The target is the bacterial biotin carboxyl carrier protein of acetyl-CoA carboxylase.

Target sequence: MTSAPTEAPAQAARATTQPTSETSSGADEAGIAYVKSPMVGTFYRSPSPENPSFVDVNAKVEEKTVVCIIEAMKIMNEIQAETKGTIVEVLVENGQPVEYGQRLFKVKLT

Starting binder sequence: QSPEELLEEIFRQYSYLREEEVDYKAIYELARRNREAFIQFFENKAKKASHPVLAEYYKGKAEENFEFLKEKAAQ

Every structure and outcome below is a computed prediction, with no laboratory measurement behind it.

## Position 54

The first mutant carries L54->F, in the binder's fourth helix, where leucine rests against target P47, I69, M76 and E78. If tested, it should come out far behind the starting design, which remains the template (the best design so far). No reliable bound arrangement emerges, perhaps because a rigid ring fits poorly where the smaller leucine sits.

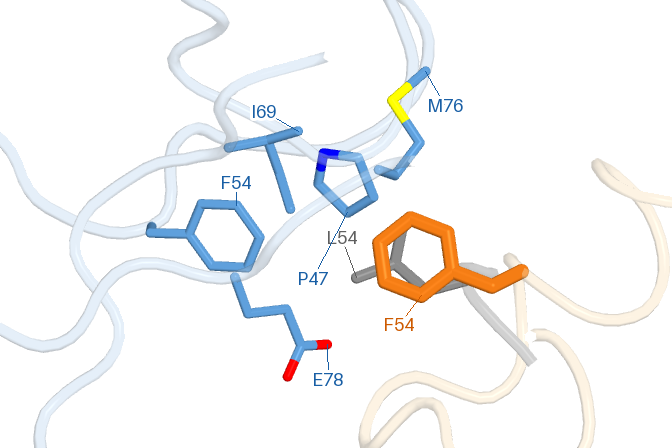
L54->F beside target P47, F54, I69, M76 and E78, with the old side chain gray, the new one orange and the target's residues blue. Throughout, dashed lines are the polar contacts of just the one model drawn; some don't hold up in repeat predictions, and the text doesn't count them.

## Position 16

Y16->K replaces a tyrosine in the binder's first helix that lies against target Y100. Predicted affinity rises, and this mutant becomes the template. Lysine keeps the Y100 contact, while binder F68 gains one with target M73. A long, positively charged side chain can pair well with an aromatic ring, which may explain the gain.

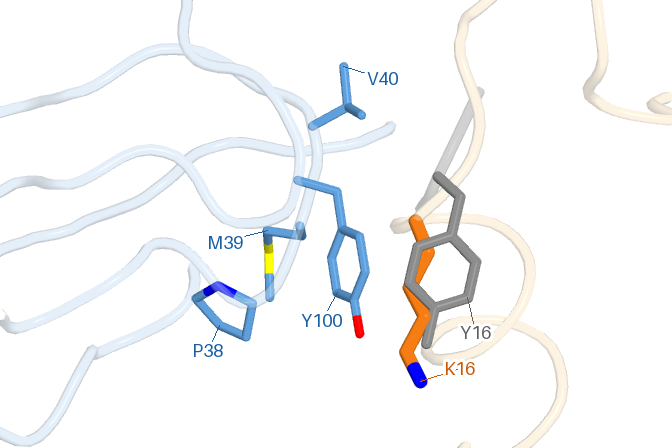
Y16->K with target P38, M39, V40 and Y100.

## Position 15

S15->A removes the hydroxyl from a neighboring serine, which touches target M39 and shares a backbone hydrogen bond with V40. The swap is likely a setback. The backbone bond survives, but the M39 contact disappears, as do binder R18's salt bridge to target E99 and binder N65's hydrogen bond to the target M73 backbone. Serine may help seat the binder as a whole.

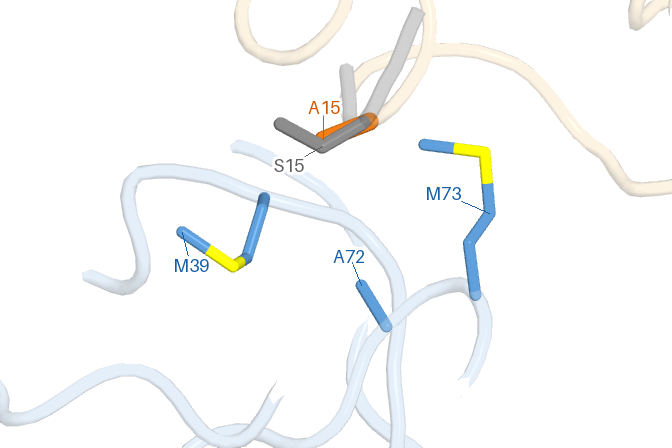
S15->A with target M39, A72 and M73.

## Positions 49, 51, 54 and 65

This mutant combines A49->S, H51->N, L54->A and N65->F. In the template, A49 grazes target E78, H51 meets P47, L54 covers P47, I69, M76 and E78, and N65 bonds to the M73 backbone. Together the swaps are predicted to impair binding severely, leaving no credible complex. Alanine would cover less hydrophobic surface and phenylalanine cannot make asparagine's side-chain hydrogen bond, but neither effect is isolated.

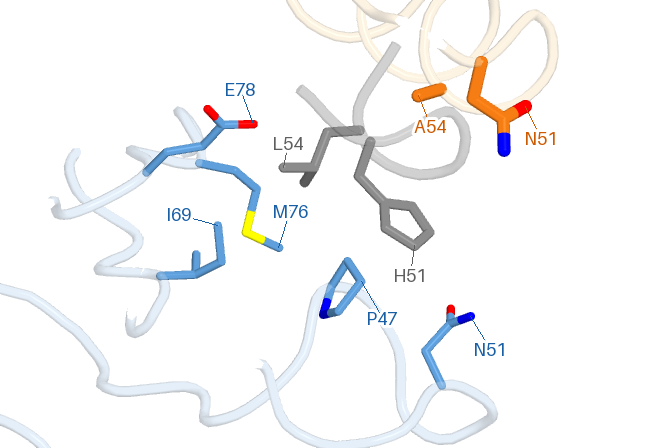
L54->A and H51->N laid onto the earlier pose, with target P47, N51, I69, M76 and E78.

## Positions 11, 15, 22 and 42

The swaps are F11->M, S15->F, V22->M and F42->Y. Binder F11 lies against target M73 and I75, S15 engages M39 and V40, V22 brushes M73, and F42 meets I75. Binding is expected to fall sharply, and the binder cannot be placed with confidence. A ring at position 15 could crowd the close approach of the two backbones, although any of the four swaps may contribute.

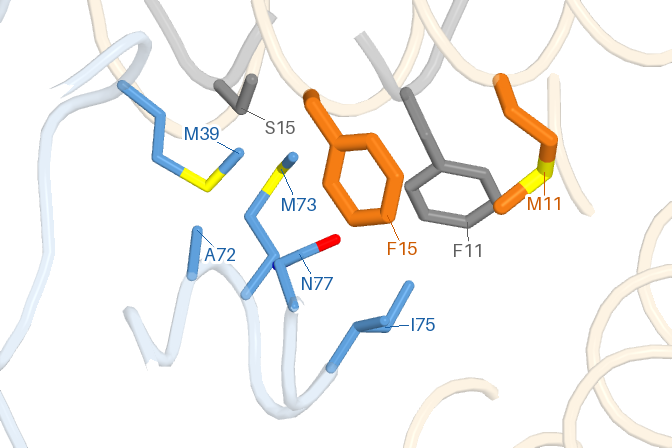
S15->F and F11->M laid onto the earlier pose, with target M39, A72, M73, I75 and N77.

## Position 49

A49->N alters a binder loop residue that only skims target E78. This mutant should come out far behind the template, and it yields no dependable binding mode. So faint a contact does not explain the loss. Possibly asparagine disturbs the loop from which binder S50 hydrogen-bonds to target E78.

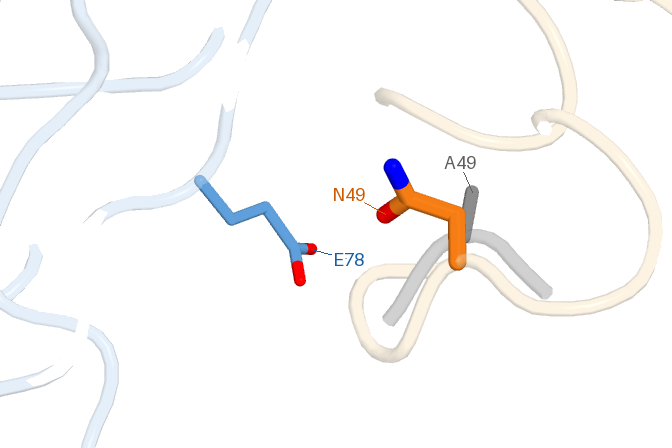
A49->N next to target E78.

## Position 24

Y24->M replaces a tyrosine in the binder's second helix that lightly touches target M73. Predicted affinity drops. Methionine makes no lasting contact with the target, and binder N65 loses its bond to the M73 backbone. The tyrosine ring may support the binder surface that receives M73.

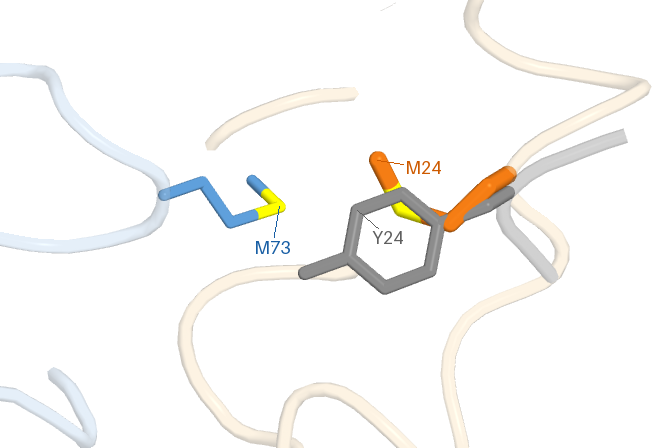
Y24->M near target M73.

## Positions 15, 49, 50 and 58

Here S15->V accompanies A49->H, S50->R and Y58->M. Binder S15 engages target M39 and V40, A49 grazes E78, S50 hydrogen-bonds to E78, and Y58 lies on I75 and M76 while bonding to the M76 backbone. The combination is likely a major setback, with no trustworthy complex. Arginine could in principle pair with target E78, but losing two hydrogen-bonding hydroxyls, at 50 and 58, may outweigh that. The individual effects cannot be separated.

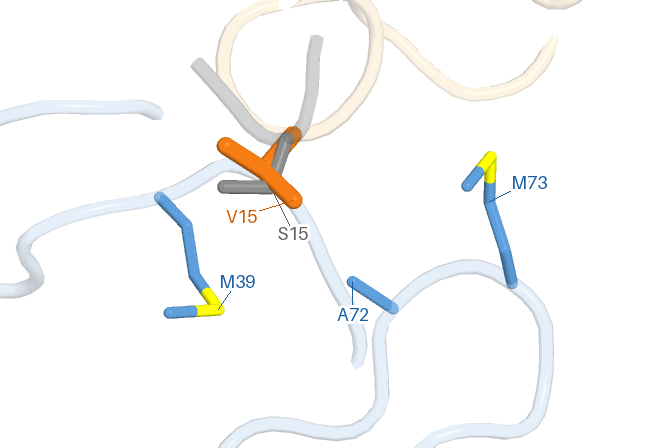
S15->V with target M39, A72 and M73.

## Position 54 with K16 in place

L54->F is now made on the K16 template, whose leucine still contacts target P47, I69, M76 and E78. The swap is predicted to impair binding greatly. This time the binder can be placed: its ring touches target P47, I69 and E78, reaches the target's own F54, and loses M76. The added contact evidently does not compensate for what is probably a poorer fit.

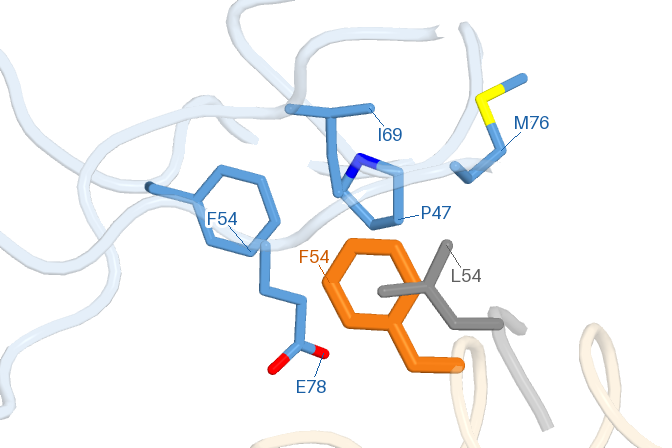
Binder L54->F among target P47, F54, I69, M76 and E78.

## Positions 14, 27, 53 and 64

This mutant joins Y14->A, I27->E, V53->E and E64->F. Binder Y14 rests on target M73, I27 brushes it, V53 meets P47, and E64 has no regular partner on the target. Binding is expected to decrease steeply, and no convincing arrangement is found. Two new negative charges beside nonpolar target residues are a plausible cause, though neither is tried alone.

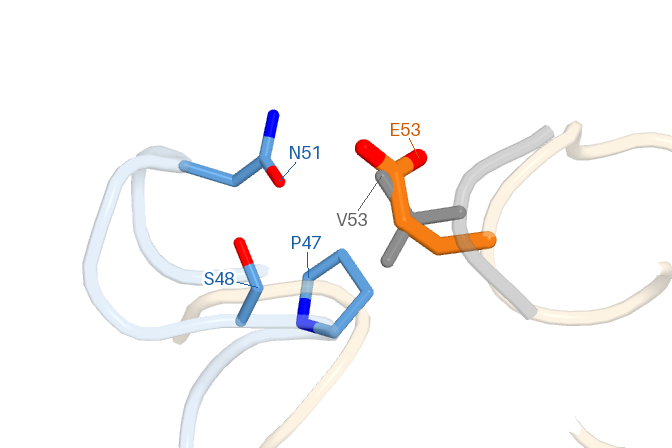
V53->E laid onto the earlier pose, with target P47, S48 and N51.

## Position 68

F68->P replaces a ring in the binder's fourth helix that covers target M73 and K74. If tested, it should trail the template. Proline keeps only K74, and binder N65 loses its bond to the M73 backbone. Binder V22 gains contact with target M73, while binder Y57 and K61 gain bonds to the target backbone at M76 and K74, respectively. These gains apparently fail to offset the lost ring and proline's tendency to distort a helix.

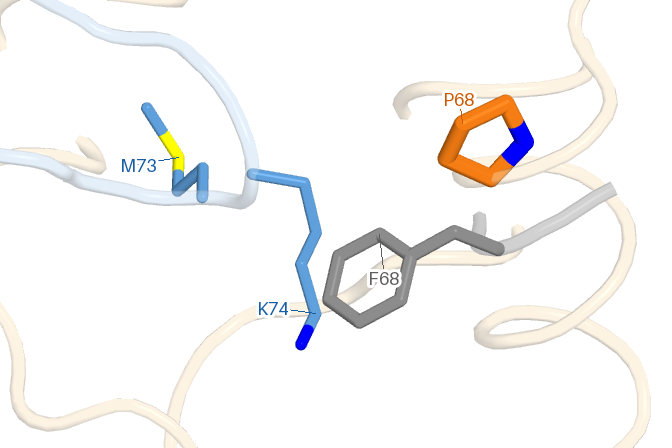
F68->P with target M73 and K74.

## Position 61

K61->I changes a lysine in the same helix that has no persistent contact with the target. Predicted affinity goes up, and the mutant becomes the template. Isoleucine makes no persistent contact either, so the interface offers no direct explanation. Better packing within the binder is one possibility.

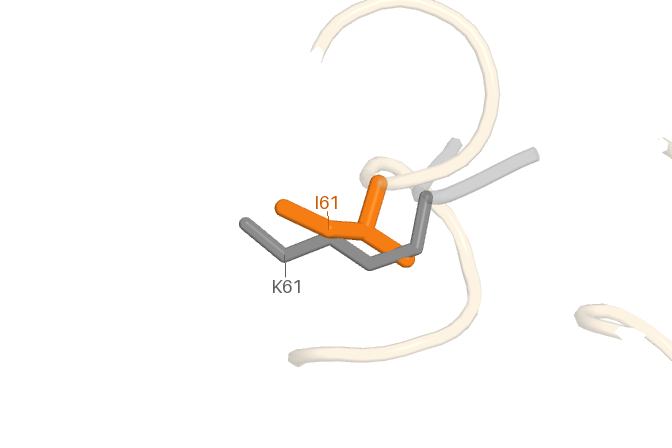
K61->I, with no target residue close enough to be drawn.

## Positions 12, 14, 20 and 48

The swaps are R12->K, Y14->N, E20->G and K48->R. Of the original residues, only Y14 consistently touches the target, at M73. The set is likely an improvement, and all four pass into the template. Asparagine retains the M73 contact, while the other three still have no steady target partner. The contacts neither explain the gain nor single out a swap, but they suggest that position 14 can do without a ring.

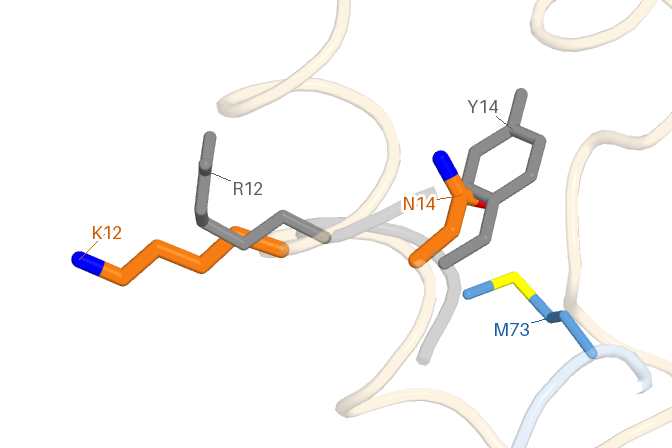
Y14->N and R12->K, with target M73.

## Position 18

R18->A removes a binder loop arginine that forms a salt bridge with target E99. The swap is predicted to leave binding about the same, and the template keeps arginine. Alanine merely brushes target V40. The bridge thus seems dispensable, as charge pairs often are when water competes for both partners.

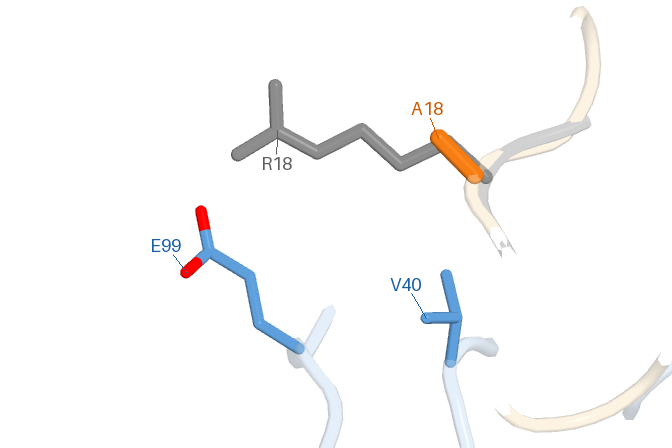
R18->A with target V40 and E99.

## Position 54 on the current template

L54->I changes the branching of a side chain that now contacts target P47, I69 and E78. Binding is expected to stay level, so leucine remains. Isoleucine keeps the same partners, and binder Y57 gains contact with target K74. Set beside the phenylalanine mutants, this suggests that the site favors an aliphatic side chain of leucine's size, with some freedom of shape.

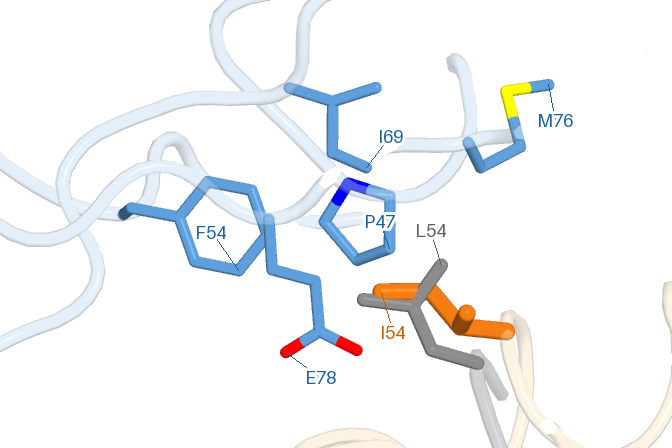
Binder L54->I among target P47, F54, I69, M76 and E78.

## Position 14

N14->S shortens the binder asparagine that touches target M73. If tested, it should come out even with the template, which keeps asparagine. Serine also reaches M73, so either small polar residue appears sufficient here.

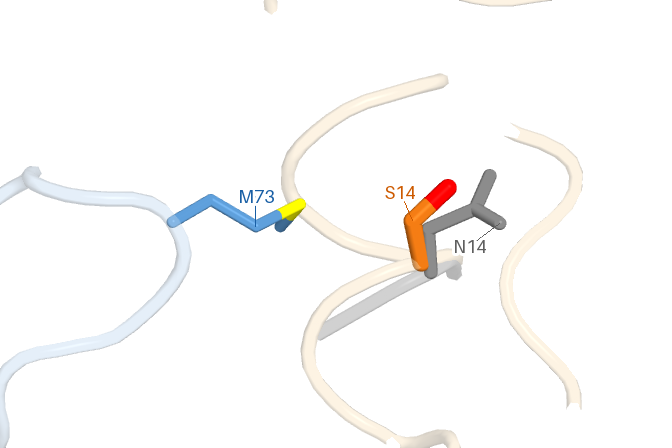
N14->S beside target M73.

## Positions 17, 18, 22 and 64

This mutant carries L17->H, R18->M, V22->G and E64->M. Binder L17 and V22 skim target V40 and M73, respectively, while R18 forms a salt bridge with E99 and E64 now forms one with K74. Predicted affinity falls sharply, and no reliable complex forms. Since R18->A is tolerated, losing the E99 bridge is unlikely to be the whole cause. A loosened binder loop or the missing K74 bridge may contribute.

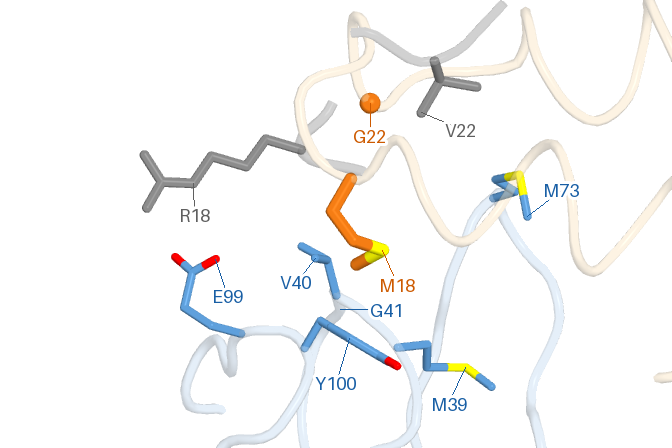
R18->M and V22->G laid onto the earlier pose, with target M39, V40, G41, M73, E99 and Y100.

## Position 42

F42->W enlarges a ring in the binder's third helix that rests against target I75. It is likely a large setback. Tryptophan still touches I75, so the contacts alone do not account for the result. Its bulk may strain the packing within the binder or against the target.

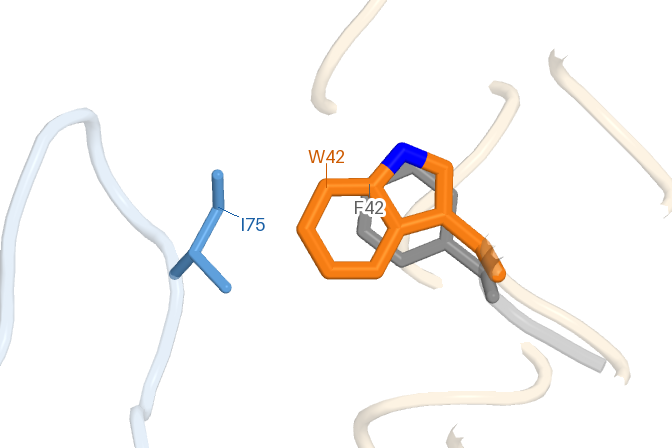
F42->W against target I75.

## Positions 22, 42, 54 and 68

The swaps are V22->A, F42->T, L54->N and F68->Y. Binder V22 grazes target M73, F42 meets I75, L54 contacts P47, I69 and E78, and F68 covers M73 and K74. The combination is predicted to weaken binding severely, with no credible placement. Smaller or more polar residues at several hydrophobic contacts probably erode the interface, although no one swap can be blamed.

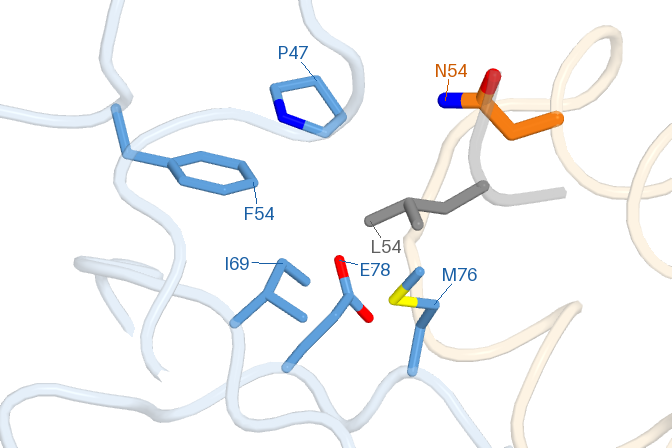
Binder L54->N laid onto the earlier pose, with target P47, F54, I69, M76 and E78.

## What the predictions favor

The best design overall carries R12->K, Y14->N, Y16->K, E20->G, K48->R and K61->I. It is predicted to bind far better than the start, and its interface is modelled with confidence.

Final binder sequence: QSPEELLEEIFKQNSKLREGEVDYKAIYELARRNREAFIQFFENKAKRASHPVLAEYYKGIAEENFEFLKEKAAQ

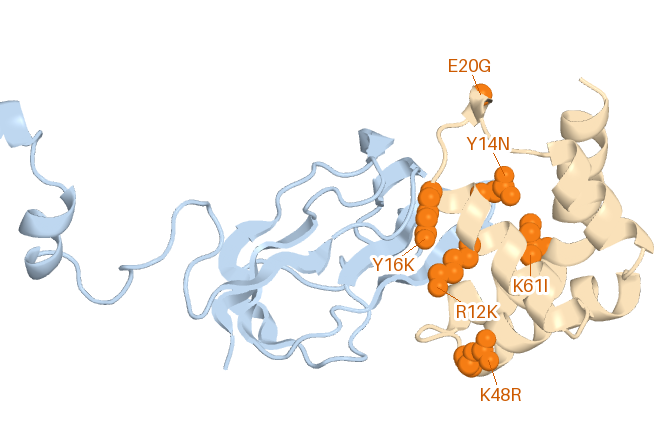
The final complex, with the target pale blue, the binder pale orange and the side chains that differ from the start as orange spheres.

The predictions favor aromatic cover for target M73, K74 and I75, supplied by binder F11, Y24, F42 and F68. Target P47 and I69 suit leucine or isoleucine at binder position 54, with binder H51 and V53 also meeting P47. Near target M39 and V40, serine is preferred to alanine at binder position 15, and against target Y100, lysine is preferred to tyrosine at 16.

Hydrogen bonds complete the interface. Binder N65, Y57 and Y58 address the target backbone at M73, K74 and M76, respectively, and binder S50 engages target E78. None of these is swapped alone, but the N65 bond disappears in three mutants predicted to bind less well. Binder position 14 accepts a small polar residue and R18's salt bridge appears optional, while the bridge from binder E64 to target K74 is never probed separately.

The swaps to avoid in the binder are phenylalanine at 54, tryptophan at 42 and asparagine at 49, each with a large predicted cost, and to a lesser degree alanine at 15, methionine at 24 and proline at 68.